# Editing a minibinder against a phospholipid-binding domain lipoprotein

The target is a phospholipid-binding domain lipoprotein from Gammaproteobacteria.

Target sequence: MRILLLASFLALPLFLNGCSHIVGAAHEEPVGVDKKERTLGSAIDDEKIEVSALVNIRKASPLLENANISVTSFNGIVLLTGQVQAPDMKALAGEEVRKITRVREVHNELAIQGNASFLTATSDTWLTSKVKTKMMTDMNLDSGRVKVVTEDGVVYIMGLLTQAEAKRASEIARTTGGVQKVVKVVEYIN

Starting binder: GPSPRERVRIAYDAFNRAARELLGDHAEAERKGSQTPAERRRTRRAQRVFARRHRQLERALARL

Predicted structure:
Amino acid sequence: MRILLLASFLALPLFLNGCSHIVGAAHEEPVGVDKKERTLGSAIDDEKIEVSALVNIRKASPLLENANISVTSFNGIVLLTGQVQAPDMKALAGEEVRKITRVREVHNELAIQGNASFLTATSDTWLTSKVKTKMMTDMNLDSGRVKVVTEDGVVYIMGLLTQAEAKRASEIARTTGGVQKVVKVVEYIN
Amino acid sequence: GPSPRERVRIAYDAFNRAARELLGDHAEAERKGSQTPAERRRTRRAQRVFARRHRQLERALARL
């Protein structure tokens, strides 16, 4: 039930003018909890991190203001995907994210190239939906524990997962038509 | 009525068809370097269908 709430609100982007994500942005720092207990509060923190990161990145330089950058956070493990024009802009984006409270780790997967074409964006949307559908219908995987990001044919698997769960999720992604590469951005719990 | 899993399969198949059509249109346009007005209209219709089928799939998945 808790996993479904995270997946459901994040998976309904057609009305992502901020309404469903605003609830998470109001949460302040939790006091005195360990990492495992923070899983319940982590969705609120993750949405706050994602919003703050995009704002900070876009303010850091005119060259980042219009860049195609996506920020995905899971339990404070942050993935940056998209395109920037220069290596120093990639580095600056990563630096701005690392400054944010509760960010534990940054995986900077920004490509140094021009913005993705409509063909690439459509292909990535299709790949994400294929992988997501296969995971959500798999009888041996709790897909609510897995977050999927696709950029330029590369599928990123995020989550707080056992070794077995990560292996299954990666296998589903790797065998999905059109996937070029699978990258695990997983925090392992066994 | 169809089960939640059957609704997902139907929506998934429709979405995959819409995606193949739209990607085919874009790949051809890229290869040719241009589109006629008629081809642009066809591509815009395919874009709308793709977006609609994507929403339908997402709704079906939410009901699992």

Every structure and binding outcome here is a computed prediction rather than a measurement.

## E58F

Predicted binding with E58F improves greatly. On the binder's second helix, E58 forms a salt bridge with target K132. Phenylalanine instead rests against target S129 and K132, while binder L64 loosens its contact with target M136. Covering lysine's hydrocarbon stem may be worth more here than pairing its charge. This mutant becomes the incumbent, the best design so far.

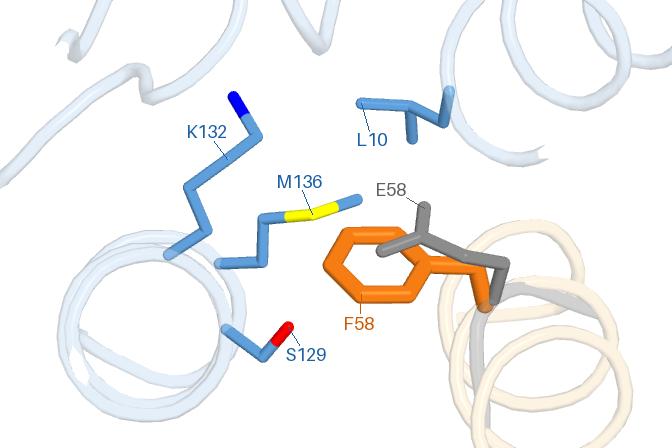
E58F, with the old binder overlaid on the new pose, showing the old side chain in gray, the new in orange, and target L10, S129, K132 and M136 in blue. Only one of the repeated predictions is pictured each time, with dashes for its possible hydrogen bonds; a bond that most other predictions lack is treated as absent in the text.

## L23D and L64F

In the L23D and L64F mutant, the binder's modelled hold on the target is much weaker. L23, on the first helix, lies against target T122, S123 and W126, whereas the terminal L64 only grazes target M136 and T137. The mutant cannot be placed reliably. Burying a charge at 23 is a plausible cause, but the two effects are not separated.

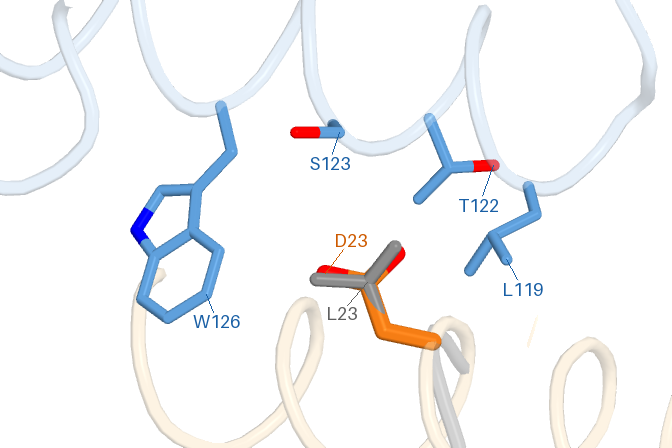
L23D overlaid on the incumbent's pose, beside target L119, T122, S123 and W126.

## L61V

If L61V is introduced, binding is expected to weaken sharply. L61, on the second helix, contacts target T133 and M136, and with valine no dependable complex emerges. Both residues are hydrophobic, but valine is shorter and less comfortable in a helix, so reach or helical stability may be lost.

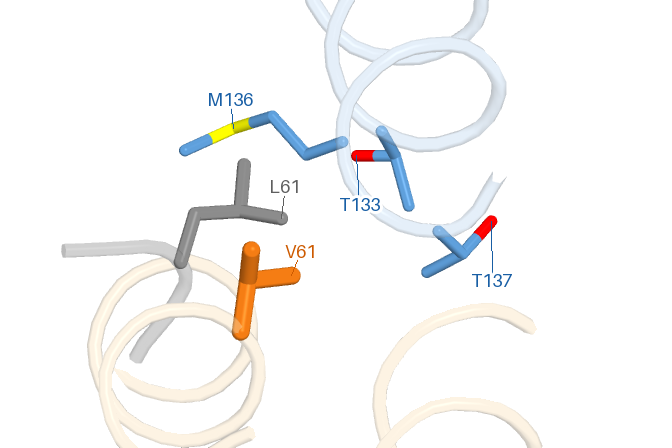
L61V beside target T133, M136 and T137.

## L61R and L64F

If L61R and L64F go ahead, the incumbent is predicted to remain by far the better binder. Arginine puts a charge where leucine meets target T133 and M136, and phenylalanine enlarges the lightly engaged terminus. The new contacts are uncertain. A need for leucine at 61 would fit, though L64F may contribute.

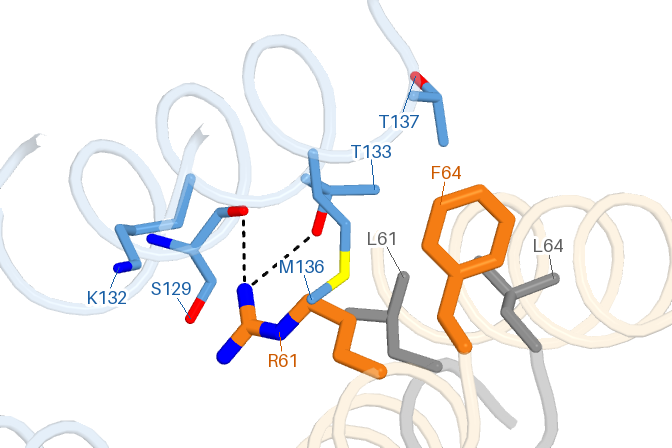
L61R and L64F beside target S129, K132, T133, M136 and T137.

## Y12L and L23H

Applied to the incumbent, Y12L with L23H strongly disfavors predicted binding. The first helix gives up a ring lying against target K130 and T133, and a more polar residue replaces the leucine facing target T122, S123 and W126. No clear binding arrangement results, and either loss could be responsible.

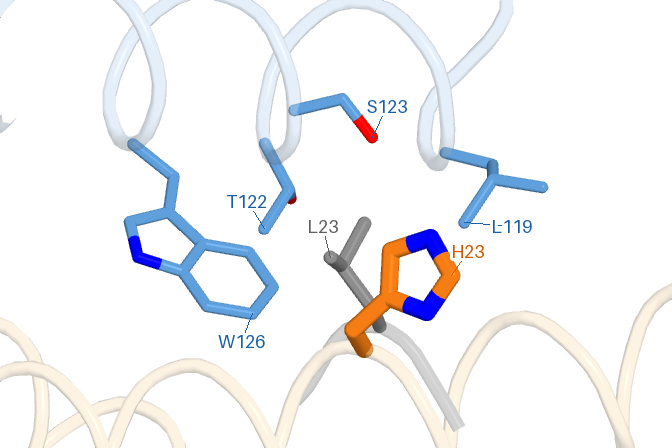
L23H beside target L119, T122, S123 and W126.

## F15L

Given F15L, the binder is expected to bind much worse. F15, on the first helix, presses against target W126 and S129, while leucine merely brushes S129. The binder shifts: its F50 reaches target W126, its R20 leaves that tryptophan, and its H26 stops nestling against target T122. The large ring seems to help seat the binder.

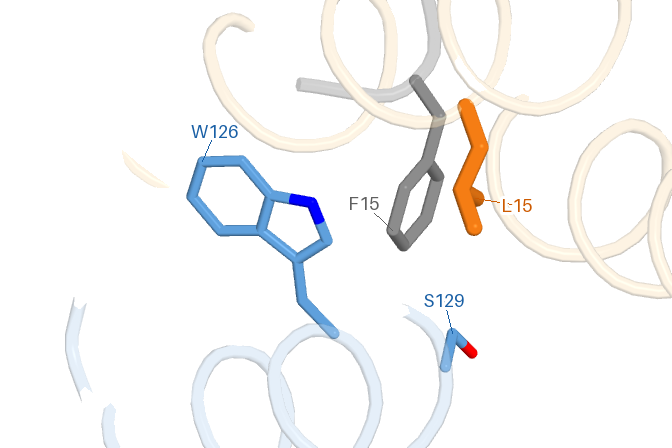
F15L beside target W126 and S129.

## F15E

Computed binding with F15E worsens greatly. A carboxylate replaces the ring against target W126 and S129, and the binder's placement becomes uncertain. Together with F15L, this suggests that the site needs a broad nonpolar face.

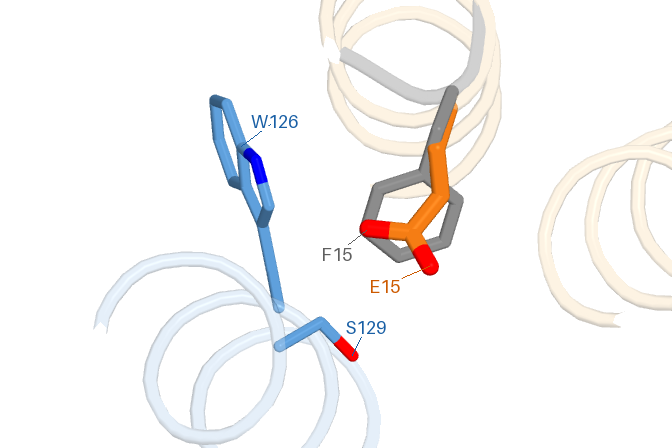
F15E overlaid on the incumbent's pose, beside target W126 and S129.

## N16M

In the N16M mutant, the predicted hold on the target is far weaker. N16, on the first helix, both touches target W126 and hydrogen-bonds to it. The mutant yields no trustworthy contacts, but methionine is a poor hydrogen-bond partner, so losing that bond is a likely cost.

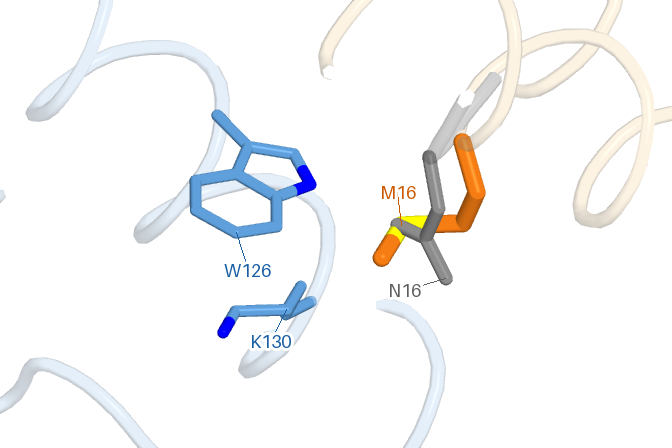
N16M beside target W126 and K130.

## R5H and A19I

If R5H and A19I are introduced, modelled binding weakens severely. Both sit on the first helix, where R5 contacts target T137 and hydrogen-bonds to its backbone, and A19 tucks against target W126. Histidine may fall short, or isoleucine may crowd the tryptophan. With paired edits and no reliable complex, neither can be singled out.

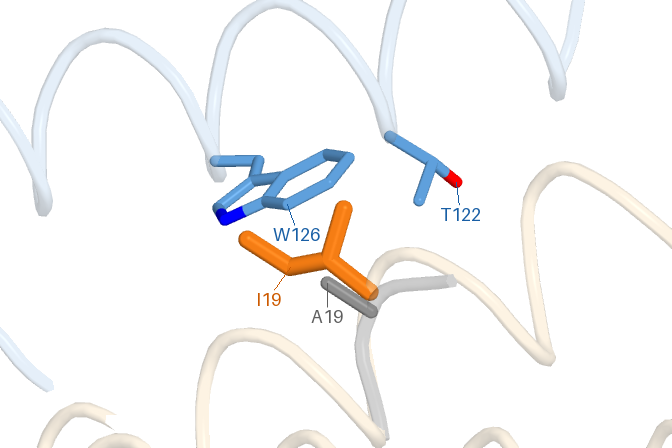
A19I overlaid on the incumbent's pose, beside target T122 and W126.

## N16D

If N16D goes ahead, the incumbent is predicted to be outperformed. Aspartate keeps asparagine's close contact and hydrogen bond with target W126, and binder H54 gains a contact with the target's L16. A charged oxygen may accept the tryptophan's hydrogen bond more strongly, which would also fit methionine's poor showing. The incumbent now carries E58F and N16D.

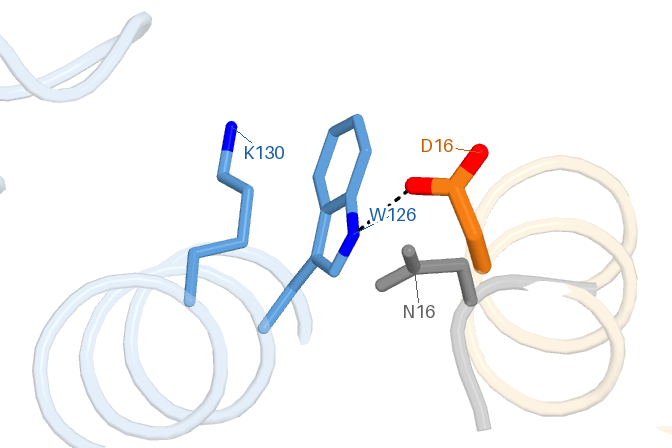
N16D beside target W126 and K130.

## F58D and L61V

Applied to the incumbent, F58D with L61V heavily disfavors computed binding. The edits remove the ring against target S129 and K132 and shorten the side chain facing target T133 and M136, leaving no convincing placement. L61V alone is already very damaging in the previous incumbent, so this says little about aspartate at 58.

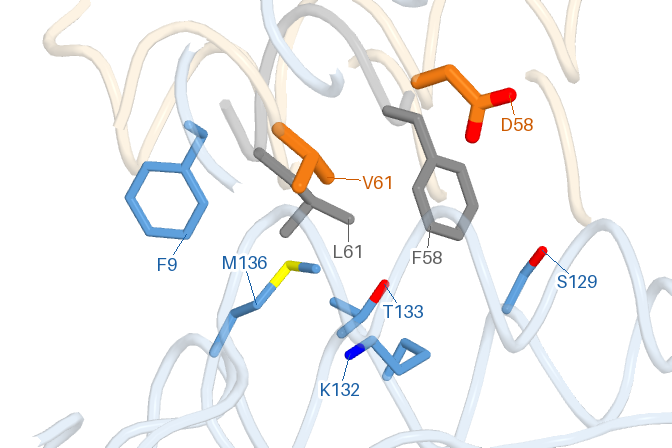
F58D and L61V beside target F9, S129, K132, T133 and M136.

## A19V

Given A19V, the binder is predicted to bind far worse. Alanine's methyl group fits against target W126, whereas valine's contacts cannot be established. This single edit suggests that position 19 has little room for branching, consistent with the mutant containing A19I.

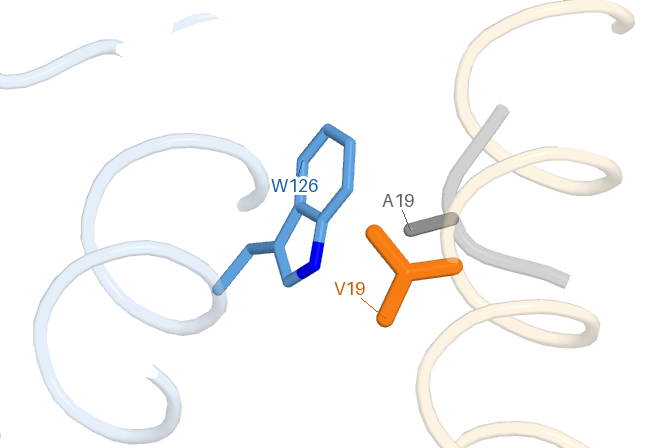
A19V beside target W126.

## A27R

Modelled binding with A27R worsens. Alanine and arginine both contact target L119 from the first helix, but binder H54 loses its contact with target L16. The local contacts do not explain the decline.

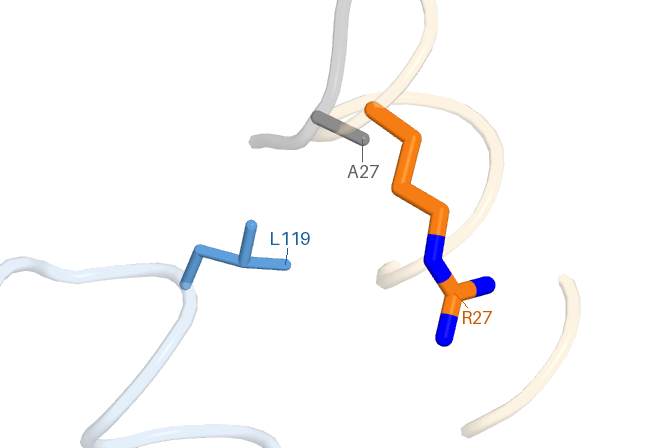
A27R beside target L119.

## Q47Y

In the Q47Y mutant, the binder's computed hold is much weaker. Q47, on the second helix, has no consistent target partner in the incumbent, yet tyrosine leaves the whole placement in doubt. No lost glutamine contact accounts for this, although added bulk might.

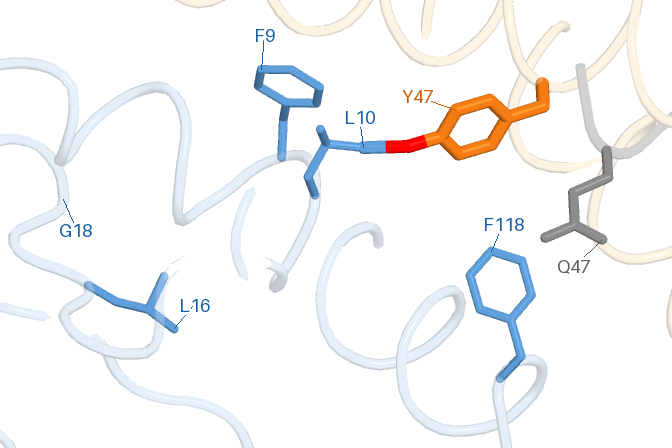
Q47Y beside target F9, L10, L16, G18 and F118.

## F50I

If F50I is introduced, binding is expected to weaken greatly. F50, on the second helix, covers target T122 and T125, and the mutant finds no well-defined position. The smaller, branched isoleucine probably cannot span both threonines as a flat ring does.

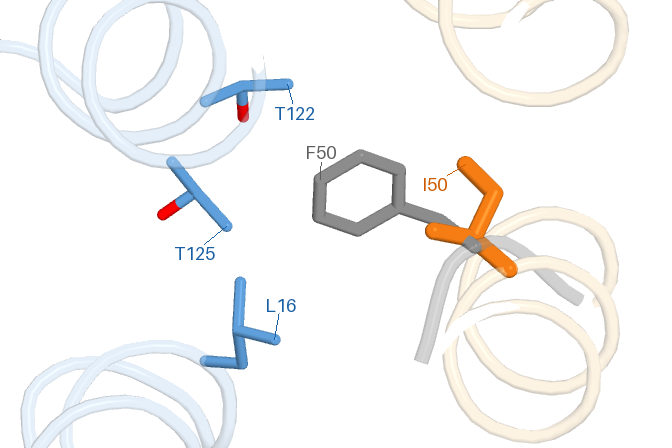
F50I overlaid on the incumbent's pose, beside target L16, T122 and T125.

## H26Q and H54Q

If H26Q and H54Q go ahead, the incumbent is outperformed in predicted binding. On the first helix, Q26 preserves histidine's contacts with target F118 and L119 and its hydrogen bond to target T122. On the second, Q54 keeps the hydrogen bond to target S129 but drops the contact with target L16. Flexible amides may form these bonds more easily, but the contacts show no obvious gain, and neither edit can be credited alone. Both are kept.

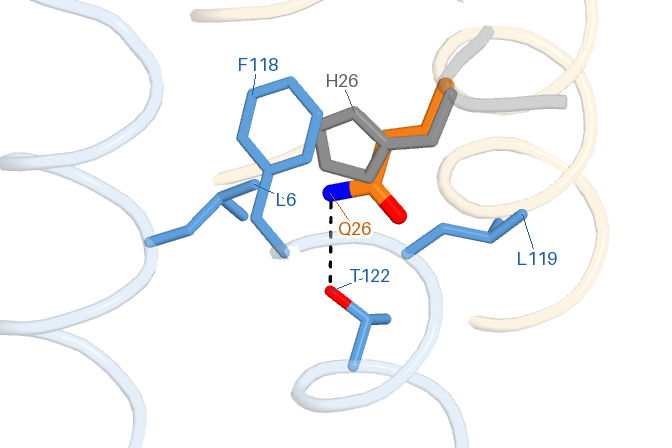
H26Q beside target L6, F118, L119 and T122.

## The final design

The best design combines N16D, H26Q, H54Q and E58F. Its interface is confidently modelled, and it is predicted to bind far better than the starting binder.

Final binder: GPSPRERVRIAYDAFDRAARELLGDQAEAERKGSQTPAERRRTRRAQRVFARRQRQLFRALARL

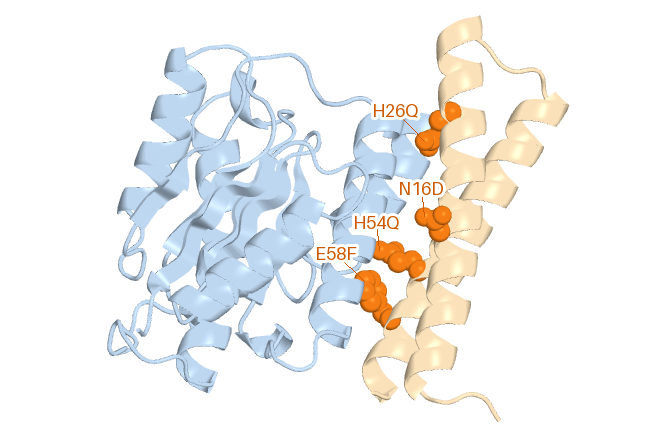
The final complex, with the target in pale blue, the binder in pale orange, and the side chains changed by N16D, H26Q, H54Q and E58F as orange spheres.

## What this target wants from a binder

The predictions favor two helices covering the target's helical face from F118 to T137. Around target W126, they favor an aromatic ring at binder position 15, a short hydrogen-bond acceptor at 16, preferably aspartate, and a small alanine at 19. On the second helix, they favor phenylalanine at 50 against target T122 and T125, phenylalanine at 58 against target S129 and K132, and leucine at 61 against target T133 and M136.

Glutamines at binder positions 26 and 54 are favored as a pair, hydrogen-bonding to target T122 and S129. Binder R5, Y12 and L23 also appear worth keeping, though that evidence comes only from combined edits.

The predictions disfavor trading the rings at 15 and 50 for smaller aliphatic groups, placing an acid at 15 or methionine at 16, enlarging 19, or shortening 61. They also disfavor arginine at 27 and tyrosine at 47, so even a position with little contact may not accept extra bulk.